# An antibody Fv against a plant RNA methyltransferase

A phenylalanine, flanked by a methionine and an arginine in a loop between two helices, lay at the middle of the binding site on this RNA methyltransferase from Pentapetalae. Binding effects were all predicted by computer, as were the structures; nothing was measured.

Target sequence: MGFTHRESGTMLGAPKQFLSVTKWIHLNWGDDGLISLFTKIWRLLHPGGVFVLEPQPWESYEKNRRVSETTASNYRSIMFRPESFQEILLDKIGFRMVEDVTSGLSDTRTGFDRPIFAFYK

Starting Fv: VH: QVQLVESGGGVVQPGRSLRLSCAASGFTISEYNMHWVRQAPGKGLEWVALIIARTGSTYYSDSVKGRFTISRDNSKNTLYLQLKSLRPDDTAVYYCVGSQRDDGGELFNHWGQGTLVTVSS VL: DIQMTQSPSSLSASIGDRVTITCRASRHISKYLNWYQHKPGRAPKLLIYEASKLYAGVPSRFSGSGSGTDFTFTISSLQPEDFATYYCQQTFLFPGAFGGGTKVDIK

The predicted pose of the binder on its target:
């Protein structure tokens, strides 16, 4: 069984109801919160389990950095940008492989899709 | 006015221990990612260790992992590096460094003047 | 870890010359590269971050460009105070590795 997480940004006017769980954990609890989240997901998966991640870009963090004093403070201190999450999940957390599953999971007719990755325990 | 002042450097024999200190003024070190960076004679800069803002998780380069310990005392606004099992190739000037983005995404970067550690028989 | 290869290791130039230093990453690091100036006996100073953004208070004769794996640092007109060693640092993947440095000597 897998633990599935999908993040989406605002594209079509009013703010989208989908908030990034990974981005918001990261902004609210910093790098340690992010690492704890990834570690817990890995622990809860059975061997061969999959974690699906659509990372928010750093620009989304910048846009939302001032939601609270806590998010602003953590934004200033984040060392692990979303572009490095793949390396963290493979090398530090311990997932064995990654697959880009963007074309299988998203509607790309609009041209605004972010990469979607499947990480295998 | 932000200052970082390192101390505790000196000449020691291989296999011995030393503790470096970095007194900070003009900012609260627990709000910053705090690093040690070193420069061996005639060599470039090498990152050594990190303690994360607020939560205090620690990270080390492979060259010092298991031998060095970074820590801080928030009540004294002071960063430490405990150097154990010193080797001649640990000879370097050790710099204390604070990092944080400014509001609006810029890095905030403060370096101390450095303290020299010489490991020789 | 990401290796940073900086060249040249040293150079000599006259006041007023255009000086160019390069830094190459062993893998793609997007725009996440800093440049520092280090003078003997002094703390290193940040000059440029995110490949091309000038840090506050840094003279405009310093510039940077590049993305991906290949980066360039330029001093447009060398001044006497620019005698120093210059370092790049990738900030894409922790831990942030430094290049080997480029010593700039003024004739």
């Amino acid at each position: 069984m897998g633990f599935t997480h999908r993040e989406s940004g605002t594209m079509l006017g009013a703010p989208k109801q989908f908030l990034s769980v990974t981005k918001w954990i990261h902004l609210n609890w910093g790098d340690d919160g992010l690492i704890s989240l990834f570690t817990k997901i890995w622990r809860l998966l059975h061997p061969g389990g999959v974690f699906v991640l659509e990372p928010q870009p750093w620009e989304s963090y910048e846009k939302n950095r001032r939601v609270s004093e806590t998010t602003a403070s953590n934004y200033r201190s984040i060392m692990f940008r979303p572009e490095s999450f793949q390396e963290i999940l493979l090398d530090k957390i311990g997932f064995r492989m990654v697959e880009d599953v963007t074309s299988g999971l998203s509607d790309t007719r609009t041209g605004f899709d972010r990469p979607i990755f499947a990480f295998y325990k | 006015q932000v200052q970082l002042v390192e101390s505790g450097g000196g000449v020691v024999q291989p296999g011995r221990s030393l503790r470096l200190s970095c007194a900070a003024s003009g900012f609260t070190i627990s709000e910053y990612n705090m690093h040690w960076v070193r420069q061996a004679p005639g060599k470039g800069l090498e990152w050594v260790a990190l303690i994360i803002a607020r939560t205090g998780s620690t990270y080390y380069s492979d060259s010092v992992k298991g031998r060095f310990t970074i820590s801080r005392d928030n009540s004294k606004n002071t960063l430490y590096l405990q150097l154990k099992s010193l080797r001649p190739d640990d000879t370097a000037v050790y710099y204390c460094v604070g990092s944080q983005r400014d509001d609006g995404g810029e890095l905030f970067n403060h370096w101390g003047q450095g303290t020299l550690v010489t490991v020789s028989s | 870890d990401i290796q940073m290869t900086q060249s040249p290791s040293s150079l000599s130039a006259s006041i007023g010359d255009r000086v160019t230093i390069t830094c190459r990453a062993s893998r793609h690091i997007s725009k996440y590269l800093n440049w520092y100036q280090h003078k003997p006996g002094r703390a290193p100073k940040l000059l440029i971050y995110e490949a091309s953004k000038l840090y506050a208070g840094v003279p405009s004769r310093f510039s940077g460009s590049g993305s991906g794996t290949d980066f360039t640092f330029t001093i447009s007109s060398l001044q006497p105070e620019d005698f120093a060693t210059y370092y790049c640092q990738q900030t894409f993947l922790f831990p942030g590795a430094f290049g080997g440095g480029t010593k700039v000597d003024i004739k």

Numbering is sequential along each chain. Antibody residues are marked heavy or light, and unmarked residues belong to the target. Each trial was compared with the parent, the best design up to that point.

At the start, heavy CDR-H2 faced D32, S73 and N74, while heavy R101 in CDR-H3 lay against W58, Y75 and R76. The light chain covered F80, R81 and the helix carrying E83, S84 and E87.

## Trial 1: heavy I52T and light F92D

Heavy I52 in CDR-H2 only grazed D31 and D32, and light F92 in CDR-L3 packed against E83. For this pair, predicted binding was far lower. No reliable pose emerged. An aspartate beside E83 may have traded packing for repulsion, though the threonine could also have contributed.

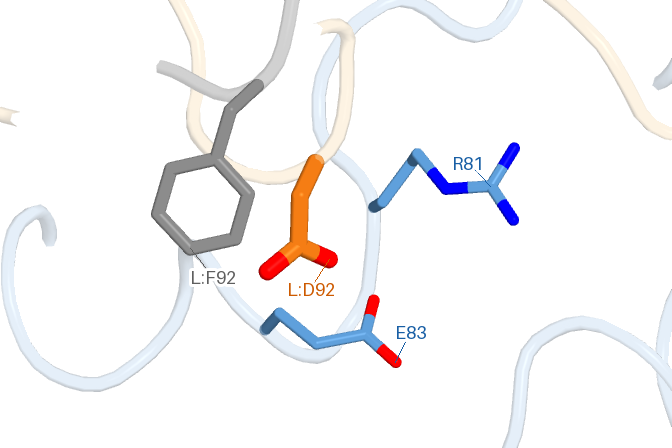
Light F92D near R81 and E83, with the old side chain gray, the new one orange and target residues blue. The close-ups each come from a single predicted structure, whose polar contacts are dashed; the text counts only contacts that most of the models share.

## Trial 2: heavy S57Y

Heavy S57 in CDR-H2 hydrogen-bonded to D32. Tyrosine likely made the Fv a looser binder than the parent. The variant could not be placed with confidence, but such a large ring probably could not hold its hydroxyl where serine did.

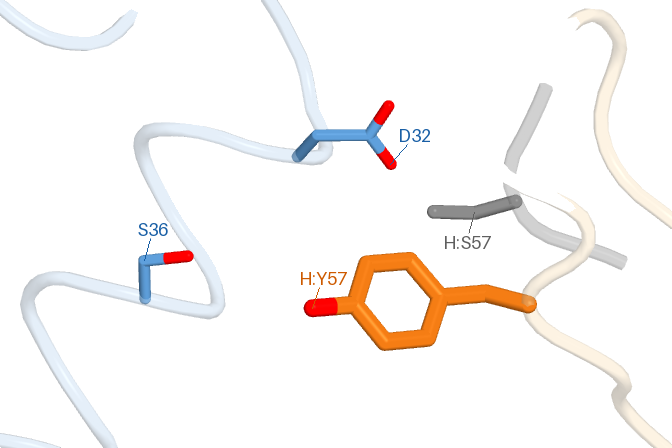
Heavy S57Y with D32 and S36.

## Trial 3: light F92H

Light F92 rested its ring on E83. For the histidine variant, predicted affinity declined. Its pose was uncertain; a smaller, more polar ring may have covered this part of the helix less well.

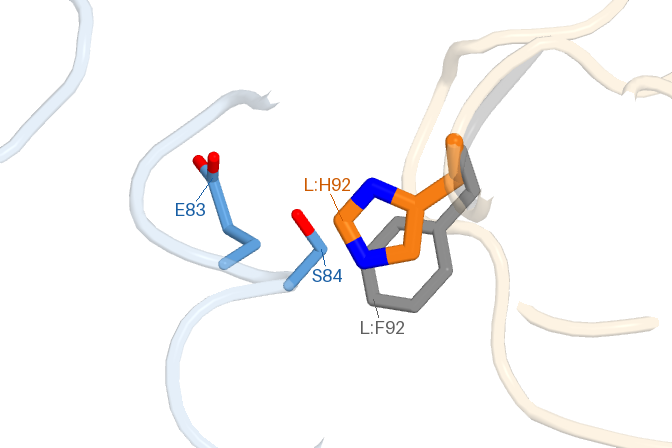
Light F92H with E83 and S84, the variant overlaid on the parent's pose.

## Trial 4: heavy Q100R and light Y32F

Heavy Q100 in CDR-H3 packed against R76. Light Y32 in CDR-L1 lay on R81 and E83 and hydrogen-bonded to E83. The predicted outcome was an improvement, and the variant became the parent.

Heavy R100 still packed against R76 despite their like charges, and light F32 kept the packing without the hydrogen bond. CDR-L3 gained contacts: light L93 reached I88, and the backbones of light F92 and light F94 bonded to S84 and K92, respectively. Better seating of that loop may explain the gain, which neither change could claim alone.

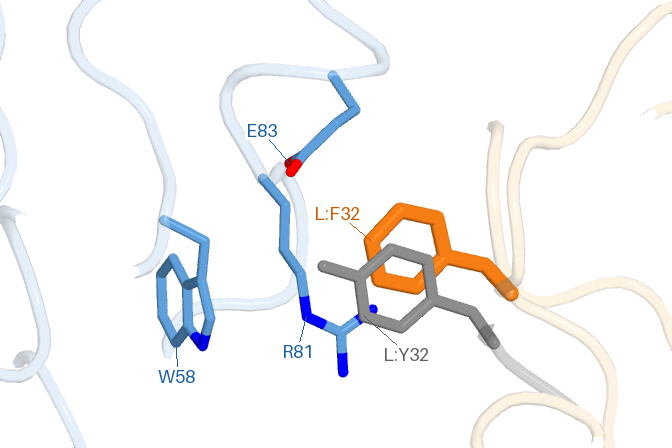
Light Y32F with W58, R81 and E83.

## Trial 5: heavy I52M

Heavy I52 made only glancing contact with D31 and D32. With methionine, modelled binding improved, and the change was carried forward. Heavy M52 packed against D31 and F80, suggesting that a longer, flexible, uncharged side chain filled space that branched isoleucine could not reach.

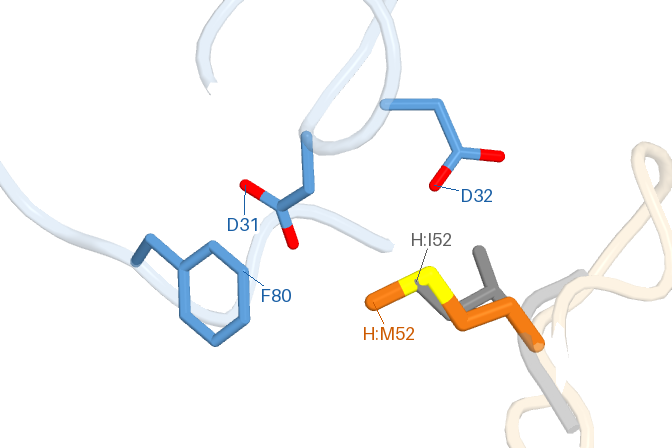
Heavy I52M with D31, D32 and F80.

## Trial 6: heavy S57T and heavy D103M

Heavy S57 bonded to D32. Heavy D103 in CDR-H3 formed a salt bridge with R76 and bonded to R65 through its backbone. For the two changes together, computed binding was much lower, with no dependable pose. Methionine could not keep the salt bridge, and threonine's extra methyl may have disturbed the bond to D32.

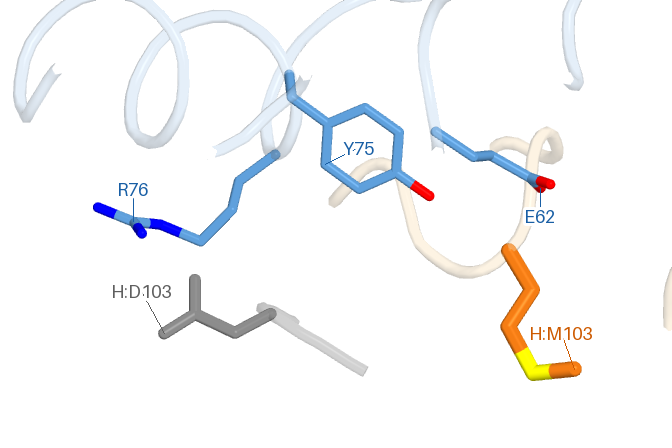
Heavy D103M with E62, Y75 and R76, the variant overlaid on the parent's pose.

## Trial 7: heavy R100D and light E50L

Heavy R100 lay against R76, and light E50 in CDR-L2 formed a salt bridge with R81. These changes likely made the Fv a far looser binder. No convincing pose was found. Aspartate might seem a natural partner for R76, but any benefit was apparently outweighed by its shorter reach, the loss of the R81 salt bridge, or both.

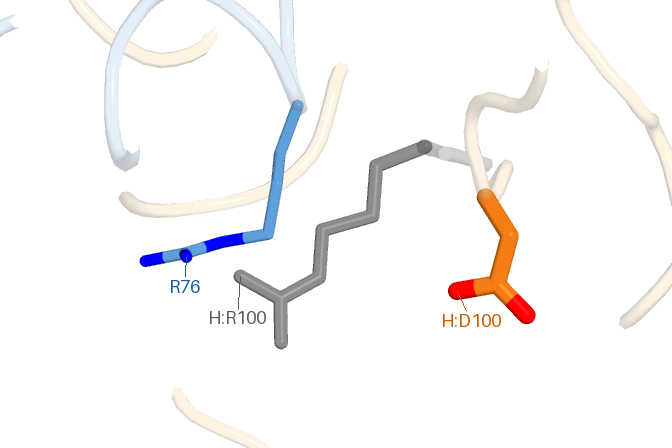
Heavy R100D with R76, the variant overlaid on the parent's pose.

## Trial 8: heavy G105T and light R27S

Heavy G105 in CDR-H3 brushed Y75, and light R27 in CDR-L1 now formed a salt bridge with D91. For this variant, predicted affinity fell sharply, and the pose was unresolved. Serine gave up the charge pair, while threonine may have crowded the heavy loop or restricted a backbone that needed glycine.

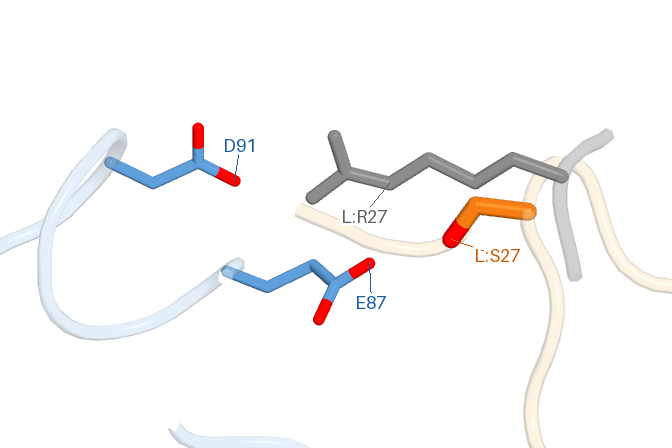
Light R27S with E87 and D91, the variant overlaid on the parent's pose.

## Trial 9: heavy E31Q and heavy M52R

Heavy E31 in CDR-H1 scarcely met S77, while heavy M52 packed against D31 and F80. The computed outcome was a large loss, without a trustworthy pose. Despite the acids nearby, arginine may have been too bulky and polar for the space beside F80, although its effect was not separated from the glutamine's.

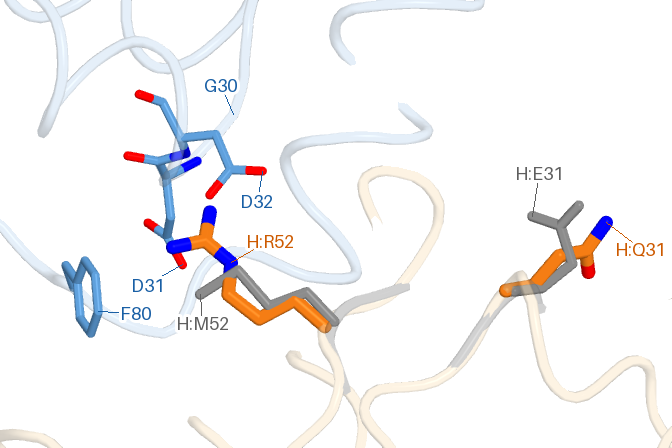
Heavy M52R and heavy E31Q with G30, D31, D32 and F80, the variant overlaid on the parent's pose.

## Trial 10: light F32N and light L93T

Light F32 covered R81 and E83, and light L93 in CDR-L3 packed against E87 and I88. Predicted binding worsened greatly.

Light N32 hydrogen-bonded to R81, and light T93 only skimmed S84 and E87. The heavy chain gained some packing, but heavy D103 lost its links to R65 and R76, and light F92 no longer packed against S84. Two small polar side chains probably could not replace the lost nonpolar surface.

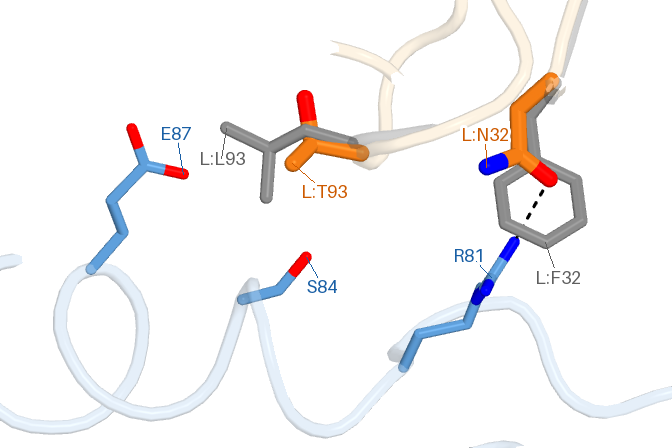
Light L93T and light F32N with R81, S84 and E87, the parent overlaid on the new pose.

## Trial 11: heavy F108E and light F92Y

Heavy F108 in CDR-H3 had no stable target contact. Light F92 packed against E83, S84 and E87, with a backbone bond to S84. For this pair, predicted binding was higher, and the variant became the parent.

Light Y92 kept those contacts and added hydrogen bonds to E87 and the backbone of E83. Elsewhere, heavy M52 reached M79 and the heavy D103 backbone bonded to R66. Adding a hydroxyl while keeping the ring was the most visible explanation, but an indirect benefit from heavy E108, which also lacked stable contacts, could not be excluded.

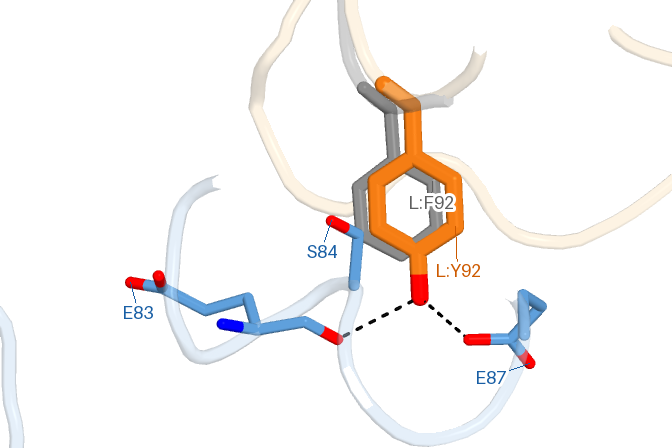
Light F92Y with E83, S84 and E87.

## Trial 12: heavy E31L

Heavy E31 lay at the rim, just brushing R76. Leucine likely made the Fv neither tighter nor looser, and it was not kept. Heavy L31 only grazed S73 and S77, so the position probably contributed little. A heavy E108 salt bridge and a heavy R101 backbone bond, both to R76, appeared without evident benefit.

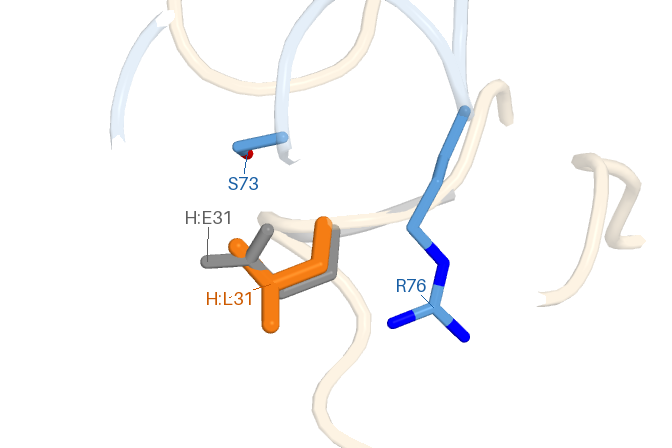
Heavy E31L with S73 and R76.

## Trial 13: heavy S57E and light R27S

Heavy S57 bonded to D32, and light R27 paired with D91. For this variant, modelled affinity declined. Heavy E57 pressed a negative charge against D32, and light S27 made no lasting contact. Repulsion and the missing salt bridge were both plausible causes.

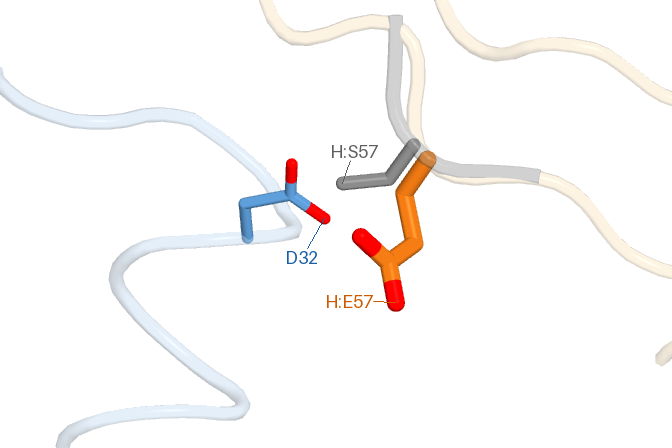
Heavy S57E with D32.

## Trial 14: light F94L

Light F94 in CDR-L3 packed against F80 and bonded to K92 through its backbone. The predicted outcome was essentially no change, so the parent was retained. Light L94 still packed against F80, though the K92 bond was absent. Nonpolar bulk seemed to be enough here, with or without a ring.

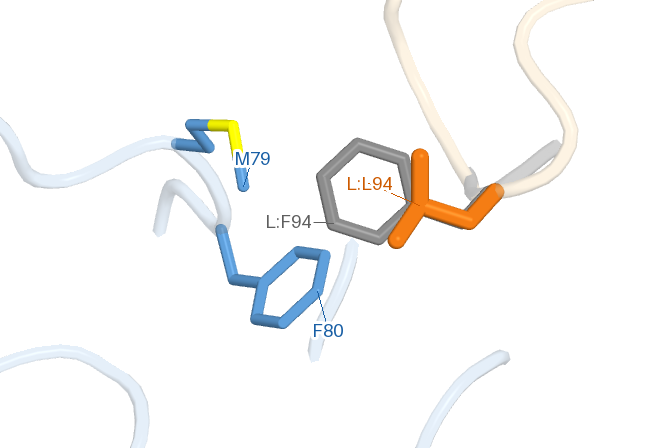
Light F94L with M79 and F80.

## Trial 15: heavy R54N and light F32N

Heavy R54 in CDR-H2 packed against and hydrogen-bonded to S73, while light F32 covered R81 and E83. Computed binding worsened markedly.

Heavy N54 only brushed S73, N74 and S77, and light N32 exchanged packing for a hydrogen bond to E83. Heavy R101 lost its hold on W58 and the I78 backbone, and light K31 no longer sat near R81. Shortening both side chains seemed to unsettle the centre of the interface as well.

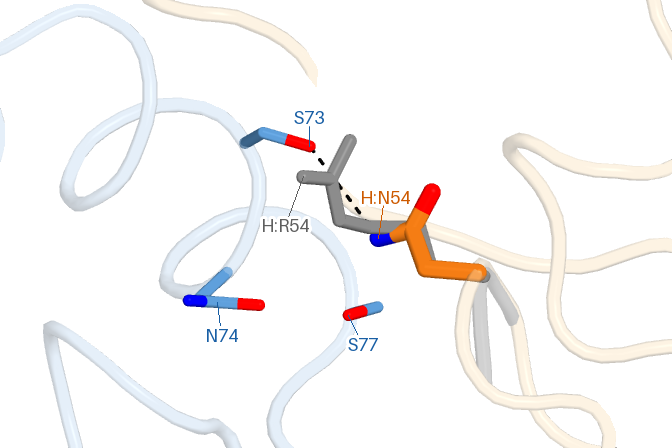
Heavy R54N with S73, N74 and S77.

## Trial 16: light F32N and light Y92F

Light F32 lay on R81 and E83, and light Y92 both packed against and hydrogen-bonded to the E83–E87 stretch. For this pair, predicted binding was lower.

Light F92 kept the packing but lost the hydrogen bonds. Light N32 bonded to E83, and light S30 gained contact there. As in trial 15, heavy R101 lost W58 and the I78 backbone. The shared light F32N was the likely source of that disturbance, though it was never tried alone.

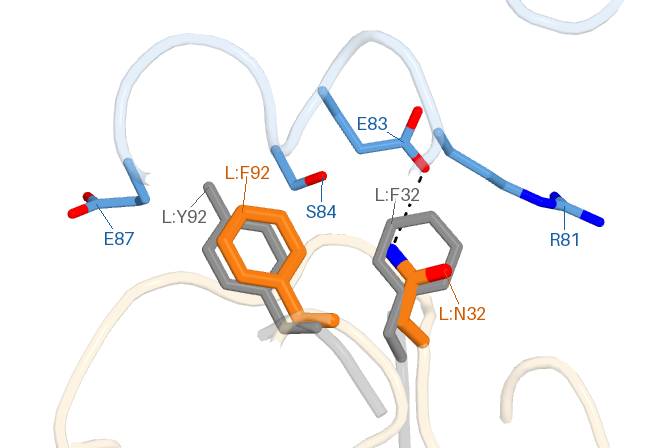
Light Y92F and light F32N with R81, E83, S84 and E87.

## The best design

The best design came from trial 11 and carried heavy I52M, Q100R and F108E with light Y32F and F92Y. It was predicted to bind far better than the start, with moderate confidence in the modelled interface.

Final Fv: VH: QVQLVESGGGVVQPGRSLRLSCAASGFTISEYNMHWVRQAPGKGLEWVALIMARTGSTYYSDSVKGRFTISRDNSKNTLYLQLKSLRPDDTAVYYCVGSRRDDGGELENHWGQGTLVTVSS VL: DIQMTQSPSSLSASIGDRVTITCRASRHISKFLNWYQHKPGRAPKLLIYEASKLYAGVPSRFSGSGSGTDFTFTISSLQPEDFATYYCQQTYLFPGAFGGGTKVDIK

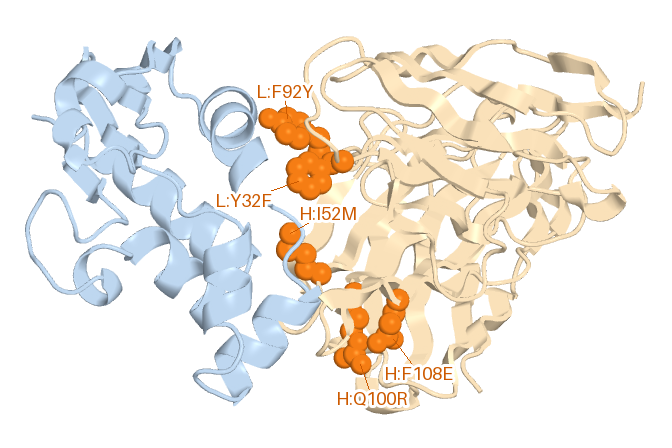
The final complex, with the target pale blue, the Fv pale orange and side chains that differ from the start shown as orange spheres.

## What the target wants

The predictions favored aromatic rings over the R81–E87 stretch: phenylalanine at light 32, and tyrosine at light 92, where it could both pack and hydrogen-bond. Around M79 and F80, they favored nonpolar side chains, with methionine at heavy 52 and either phenylalanine or leucine at light 94. Heavy I52M was the only gain traced to a single change.

The best model also held heavy R101, never varied, against W58, Y75 and R76, with heavy R100 on R76, heavy R54 on S73 and light L93 on E87. Small hydroxyl side chains at heavy 55 and 57 met D32. Salt bridges joined heavy D103 to R76, light E50 to R81 and light R27 to D91. Every variant that removed one fared worse, though each carried a second change. Heavy 31 tolerated leucine.

The predictions argued against bulk at heavy 57 and histidine at light 92. Less directly, they disfavored acids facing D32 or E83 and small polar replacements for packing residues. Charge matching alone was a poor guide: variants with arginine at heavy 52 near D31, or aspartate at heavy 100 near R76, were both predicted to bind far worse.